Biochemist: This site mixes exposed leucines with charged side chains and a loop rich in backbone polar groups. How does a binder cover the grease without stranding the polar atoms? The target is a RecJ OB domain-containing protein from Bacteriovorax sp. DB6_IX, and the binder is a helical miniprotein of 87 residues.

Target: MPKENLAQFKENMNHMLSEIPEIQRTVQHLYDLEITPEEITPSLLKSLDLLEPFGMGNEKPKFKLKGGFLKSFDIMKDVHVRWNFSSRENPKLNLKGISFNYVGKWGHMSPSEIFERQKISGEELNVYFTLSLNYFNGNKYIQLMVDRLDFN

Starting binder: EDEEEEIIEKIKKKFRRIMRRAYRQFLEKKGSGDEEVFEEFIKAIIELFKGLDPQVSRLLKKILRKKFKQNRKSFIKNLKRYFKKNQ

The two are predicted to dock like this:
């Protein structure tokens, strides 16, 4: 096999591999910091308003859930998912999340697949989200706006 | 709830004063020393967060440092945009 053909093959492979760091950098920008279920409180949500003058309203803090798990889910209108997360250290805790137009999206695990894999393997579920504080019947409730879920 | 909102509003007012000072310093230096203006601003804001619940304060400090360390140019743009209506 001529060395020139090998060098060209290696160059083509190196070019393809050079695009991998760009993809990895995109994945690394999925979140700004990790946060536990217990740290997600109404006080935190209100205090995030202090960051609004810094432009945080245009670029909300992005979080990755640490020490959480998917407790249950509900599919709405065949395409949206309501998530109920909890804490491994405090399983009575309920954290409500929502993903619009999630079902059937390319590259996403189905809610059932996520639930079953977590249950069978015990793997920690990665949940990527922003936070919203909403009002219902005069009560404040926290909603996780879930962008992505995966496993390592 | 109402007490927490009053504390946050008081901190927002102090926050605005710190932002105005940073903007003036930015204008006076005409872009030279932006790093120093930024660092002084971050330190002043972190000191202000000490008036919050300690757990919340720690989280806000992490968010602030991460977001602004990554987006220093955005800080200057946001500062200009925030005061554009008063020029």
């Amino acid at each position: 096999m001529p060395k020139e053909n090998l060098a060209q093959f290696k160059e083509n492979m190196n070019h393809m591999l050079s695009e991998i760091p760009e993809i990895q950098r995109t994945v690394q920008h999925l979140y700004d910091l990790e946060i536990t279920p217990e740290e997600i409180t109404p006080s935190l949500l209100k205090s995030l308003d202090l960051l609004e003058p810094f432009g945080m309203g245009n670029e909300k803090p992005k979080f990755k859930l640490k020490g959480g798990f998917l407790k249950s889910f509900d599919i709405m209108k065949d395409v949206h998912v309501r998530w109920n997360f909890s804490s491994r250290e405090n399983p009575k805790l309920n954290l409500k999340g929502i993903s619009f137009n999630y079902v059937g999206k390319w590259g996403h695990m189905s809610p059932s697949e996520i639930f079953e894999r977590q249950k069978i393997s015990g793997e920690e579920l990665n949940v990527y989200f922003t936070l919203s504080l909403n009002y219902f019947n005069g009560n404040k409730y926290i909603q996780l706006m879930v962008d992505r879920l995966d496993f390592n | 709830e109402d007490e927490e909102e009053e504390i946050i509003e008081k901190i927002k007012k102090k926050f605005r004063r710190i932002m105005r000072r940073a903007y003036r310093q930015f204008l006076e230096k005409k872009g030279s020393g932006d790093e120093e203006v930024f660092e002084e601003f971050i330190k002043a804001i972190i000191e202000l967060f000490k008036g919050l619940d300690p757990q919340v304060s720690r989280l806000l400090k992490k968010i602030l440092r991460k977001k602004f360390k990554q987006n220093r140019k955005s800080f200057i743009k946001n500062l200009k945009r925030y005061f554009k209506k008063n020029q």

Structural biologist: The structures here are computed, so every effect on binding is a prediction too. We compare each step with the parent, the best design so far. Replacements are always in the binder.

Biochemist: Start with F75Y in helix 4, where the phenylalanine rests on target F54. Is this variant predicted to bind worse?

Structural biologist: No, far better, and it becomes the parent. Y75 lies against target E52 and P53 and hydrogen-bonds to the E52 backbone. The added hydroxyl probably suits a ring sitting beside exposed backbone.

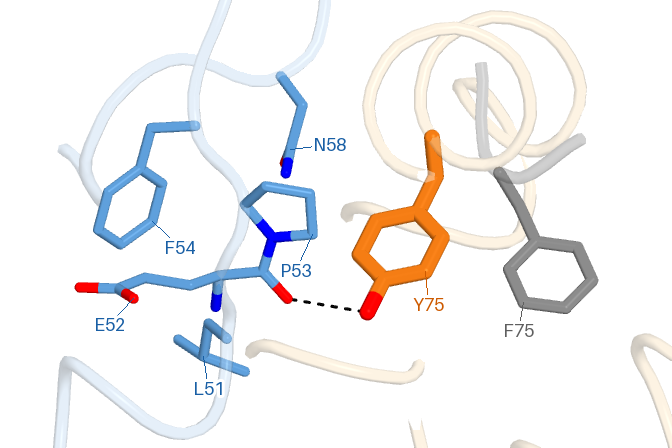
F75Y near target E52, P53 and F54, with the old side chain gray, the new one orange and the target blue. Only one of the repeated predictions is pictured each time, with dashes for its possible hydrogen bonds; some don't hold up in repeat predictions, and the text doesn't count them.

Biochemist: Next come L52D, L59V and I63K. Loop residue L52 touches target L50. In helix 3, L59 meets target L33, E39 and L44, and I63 meets target L33, L51, P61 and F63. Do these strengthen predicted binding?

Structural biologist: No, it gets far weaker, with no reliable placement of the binder. Two charges entering hydrophobic contacts could explain that, though no replacement is isolated.

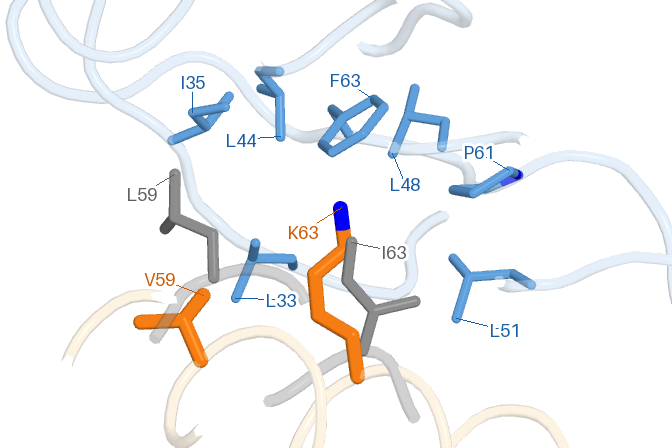
I63K and L59V, overlaid on the parent's pose near target L33, L44, L51 and F63.

Biochemist: In helix 4, N78 touches target P53 and G55 and hydrogen-bonds to the M56 backbone. Does N78V weaken the modeled interaction?

Structural biologist: Yes, it does. Valine reaches target P53, G57 and N58, but its side chain cannot hydrogen-bond, and Y75 loses its backbone bond too. Those polar losses probably outweigh the new packing.

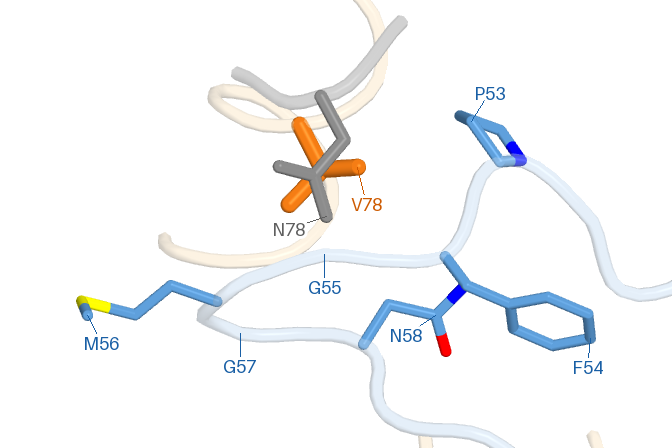
N78V beside the target loop from P53 to N58.

Biochemist: Now F15V in helix 1, with S74A and L79V in helix 4. F15 contacts target L50 and E52, S74 target G57, and L79 target P53. Should we expect worse binding?

Structural biologist: No, better, and all three carry into the new parent. V15 and A74 only graze the target, and V79 makes no lasting contact. Meanwhile binder E4 gains a salt bridge to target K46, and I8 packs against target L50. Smaller side chains may let helix 1 settle differently, but the credit is shared.

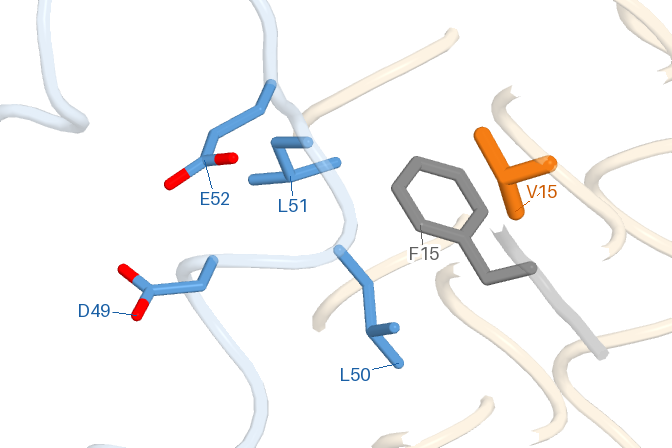
F15V near target L50 and E52.

Biochemist: In this parent, N78 hydrogen-bonds to the target's P53 backbone and touches G55. Does N78V strengthen predicted binding here?

Structural biologist: No, binding gets weaker. Valine again meets target P53, G57 and N58, while binder R81 loses its bond to the target's M56 backbone. Both backgrounds suggest that this loop prefers a hydrogen-bonding partner.

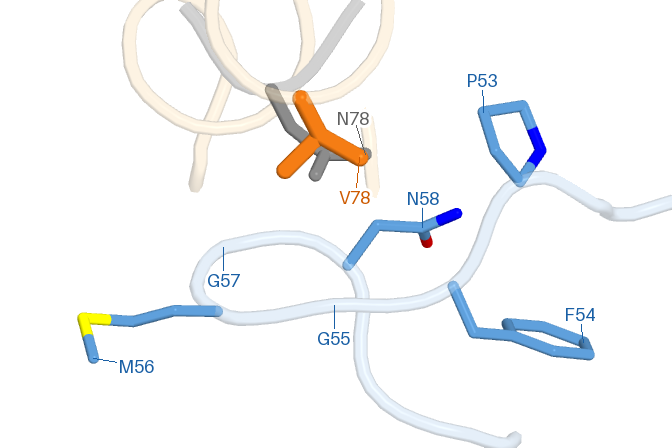
N78V near target P53, G55, G57 and N58.

Biochemist: Take F49Y, L59I and N78V together. F49, in helix 2, covers target L50 and L51, L59 meets target L33, E39 and L44, and N78 bonds to the target's P53 backbone. Does the computed interaction weaken?

Structural biologist: Yes, greatly, and no convincing complex emerges. N78V is already unfavorable alone; the other two may disturb hydrophobic packing, but their shares are unknown.

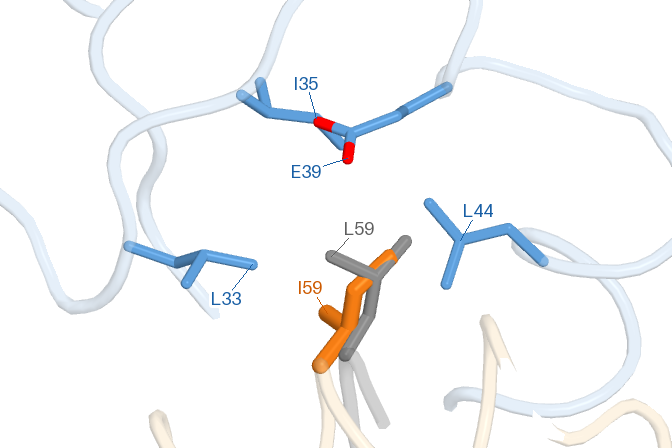
L59I, overlaid on the parent's pose near target L33, E39 and L44.

Biochemist: K67, in helix 3, forms a salt bridge with target D32 and hydrogen-bonds to N58 and the E59 backbone. Is K67H predicted to bind worse?

Structural biologist: No, about equally, so the parent stays. Histidine hydrogen-bonds to target D32 and N58, which apparently makes up for the missing salt bridge.

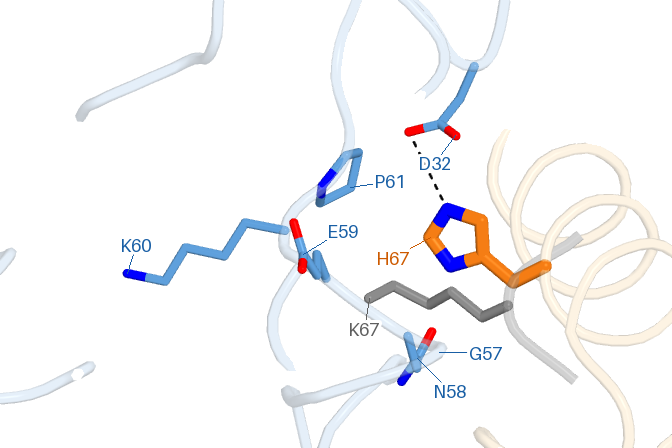
K67H among target D32, N58 and E59.

Biochemist: Combine F49Y, K67H and N71H. F49 covers target L50 and L51, K67 pairs with target D32, and loop residue N71 has no persistent contact. Does modeled binding strengthen?

Structural biologist: No, it gets much weaker. Y49 hydrogen-bonds to the target's S47 backbone but leaves L51. H67 still bonds to target D32, which H71 merely brushes. Since K67H alone is neutral, I suspect the other replacements or the combination.

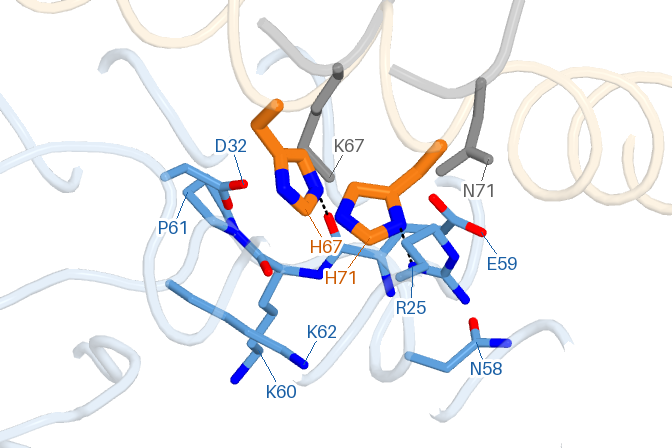
K67H and N71H near target D32, E59 and P61.

Biochemist: What about I8L, K67H and A74N? I8, in helix 1, lies on target K46 and L50, K67 pairs with target D32, and A74 grazes target M56 and G57. Do they weaken the predicted interaction?

Structural biologist: Yes, sharply. H67 keeps a bond to target D32 and N74 gains one to the G57 backbone, but L8 trades target L50 for S47. Binder E4 and K12 also lose salt bridges, so helix 1 may be less well seated.

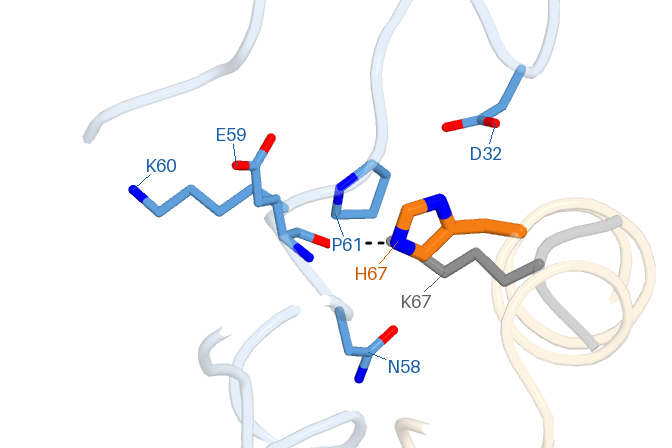
K67H near target D32, E59 and P61.

Biochemist: Next are E4K, I11T and L64I. In helix 1, E4 hydrogen-bonds to target S43 and pairs with K46, and I11 touches target L50. In helix 3, L64 touches target L51. Is the variant expected to bind worse?

Structural biologist: Yes, far worse. T11 and I64 keep those leucine contacts, but K4 hardly reaches target S43 and the salt bridge disappears. A positive charge near target K46 is a plausible cause, though it is not isolated.

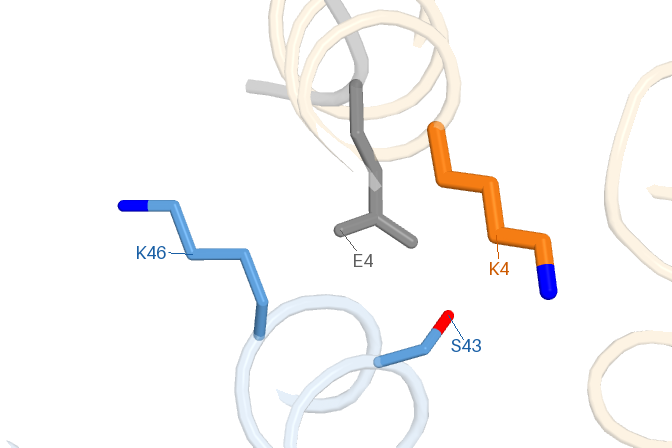
E4K beside target S43 and K46.

Biochemist: V56, in helix 3, sits against target S43 and L44. Does V56N strengthen computed binding?

Structural biologist: No, binding gets weaker. Asparagine hydrogen-bonds to target S43 and still touches L44, but binder L60 slips off target L48 and L51. The new bond probably cannot repay the disturbed hydrophobic packing.

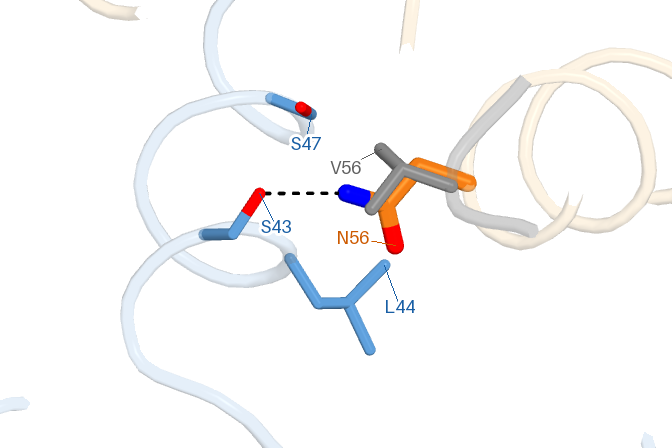
V56N near target S43, L44 and S47.

Biochemist: Consider E1N, V56G and Y75H. Terminal E1 skims target K46, V56 rests on target S43 and L44, and Y75 now lies against target N58. Does the modeled interaction weaken?

Structural biologist: Yes, severely, and the binder finds no dependable position. Glycine removes a packing side chain and may loosen helix 3, but the other replacements could contribute.

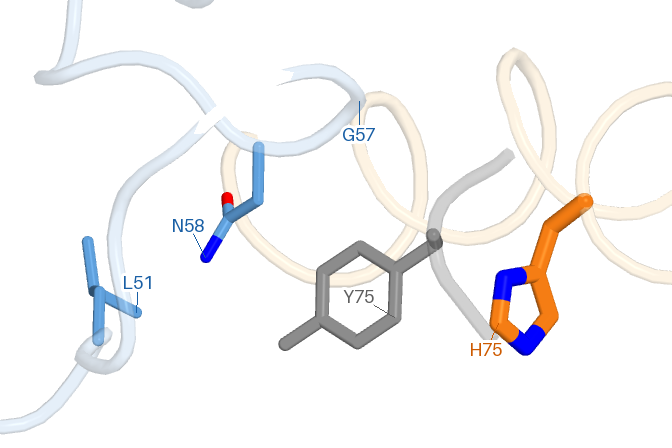
Y75H, overlaid on the parent's pose near target L51, G57 and N58.

Biochemist: Now F49L, L59I and Q70A. F49 covers target L50 and L51, L59 meets target L33, E39 and L44, and Q70, in helix 3, brushes target Q28, H29 and D32. Is predicted binding worse?

Structural biologist: Yes, much worse. L49 scarcely reaches target L50, I59 loses target L33, and A70 has no stable contact. Thinner coverage of the target's leucines is the likely cost.

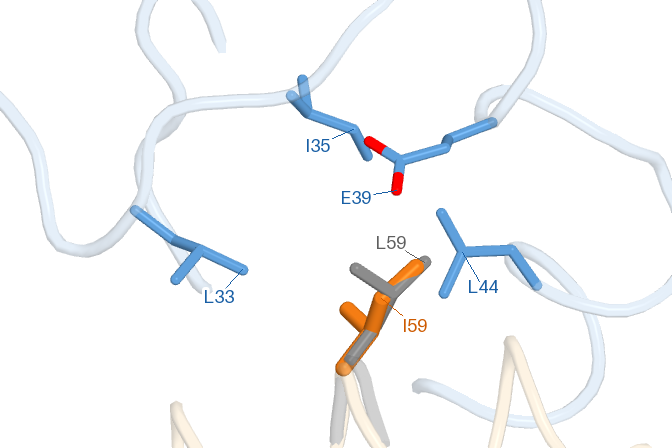
L59I near target L33, E39 and L44.

Biochemist: Then I8M, L52M and K67Y. I8 touches target K46 and L50, L52 also touches target L50, and K67 bonds to target D32, N58 and E59. Should these strengthen binding in the model?

Structural biologist: No, it gets far weaker. M8 retains only target L50, and M52 just grazes target S47. Y67 packs against target D32, F54 and P61 and keeps the E59 backbone bond, but loses the salt bridge and the N58 bond. Several losses may add up.

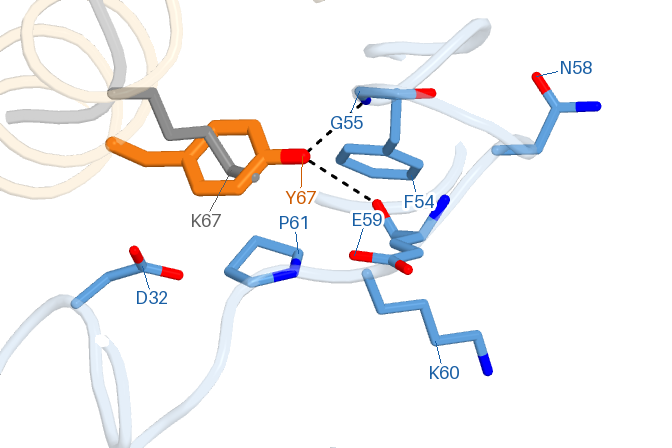
K67Y near target D32, F54, E59 and P61.

Biochemist: M19, in helix 1, rests on target P53. Does M19R weaken the predicted interaction?

Structural biologist: Yes, greatly. Arginine keeps that contact and adds a hydrogen bond to the target's E52 backbone, while binder N78 loses its backbone bond and E4 its salt bridge. Partly burying a charge may be costly; the contacts alone do not explain so large a drop.

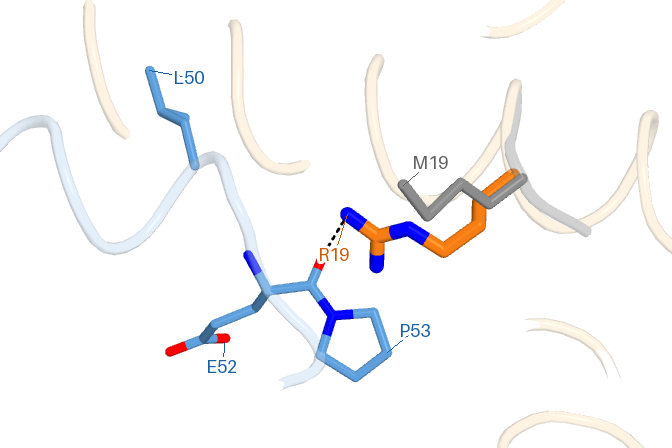
M19R near target L50, E52 and P53.

Biochemist: Take E5L, L64M and Y75G. E5, in helix 1, pairs with target K46 and K140, L64 touches target L51, and Y75 touches target N58. Do the models expect worse binding?

Structural biologist: Yes, far worse. M64 adds contact with target F54, but L5 cannot form salt bridges and G75 loses steady contact. Binder N78 and R81 also lose their backbone bonds, so both helix 1 and helix 4 may be less well anchored.

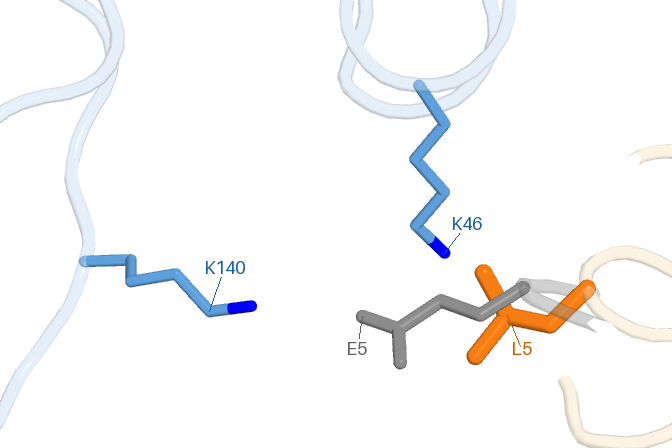
E5L beside target K46 and K140.

Biochemist: Does F49L alone strengthen predicted binding, with the old ring covering target L50 and L51?

Structural biologist: No, binding gets much weaker. Leucine hardly meets target L50 and misses L51, so hydrophobicity without the ring's reach seems insufficient. This replacement could account for much of the earlier loss with L59I and Q70A.

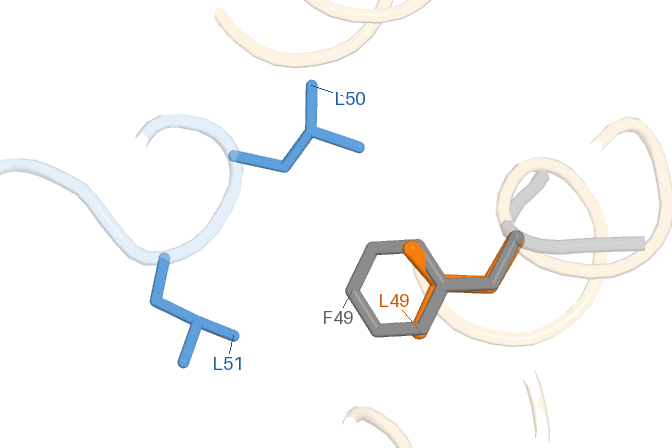
F49L beside target L50 and L51.

Biochemist: Combine F49L, V56L and N78Q. F49 covers target L50 and L51, V56 meets target S43 and L44, and N78 bonds to the target's P53 backbone. Does the computed interaction weaken?

Structural biologist: Yes, by a wide margin. L56 keeps valine's partners and Q78 bonds to the target's F54 backbone, but L49 again barely reaches the target. F49L is damaging enough alone that we cannot judge the other two.

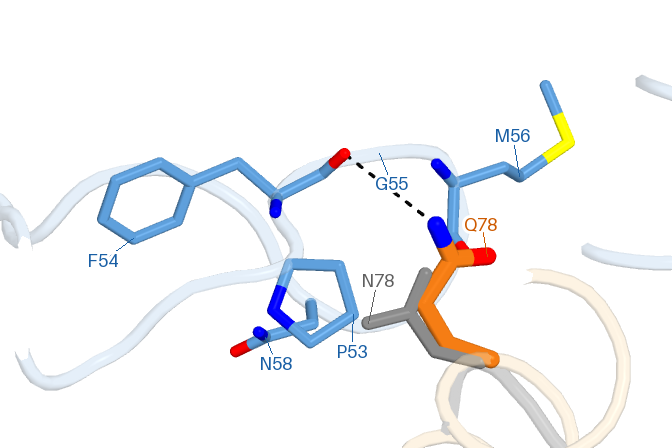
N78Q near target P53, F54 and G55, with the parent overlaid on the variant's pose.

Biochemist: Which design is best overall?

Structural biologist: The one carrying F15V, S74A, F75Y and L79V. It has a confidently modeled interface and is predicted to bind far better than the start.

Final binder: EDEEEEIIEKIKKKVRRIMRRAYRQFLEKKGSGDEEVFEEFIKAIIELFKGLDPQVSRLLKKILRKKFKQNRKAYIKNVKRYFKKNQ

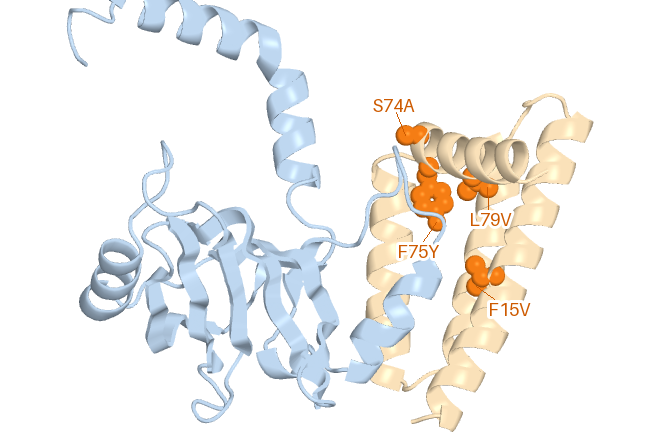
The final complex, with the target pale blue, the binder pale orange and the replaced side chains as orange spheres.

Biochemist: So what does this target want from a binder?

Structural biologist: The predictions favor a hydrophobic center with polar edges. Binder F49 covers target L50 and L51, supported by I8, I11 and L52 around L50. V56, L59, L60, I63 and L64 form a nonpolar face over the target's leucines from L33 to L51. At the edges, acidic E4 and E5 face target K46, while position 67 takes lysine or histidine beside target D32.

Along the target's E52 to N58 loop, the models prefer tyrosine over phenylalanine at binder position 75, asparagine over valine at 78, and methionine over arginine at 19. Smaller residues at 15, 74 and 79 are favored as a group. Avoid shrinking F49, or buying a hydrogen bond with a polar side chain where V56 or M19 packs. Charges in the hydrophobic center and glycines in the contacting helices also look unfavorable, though that evidence comes only from combined replacements.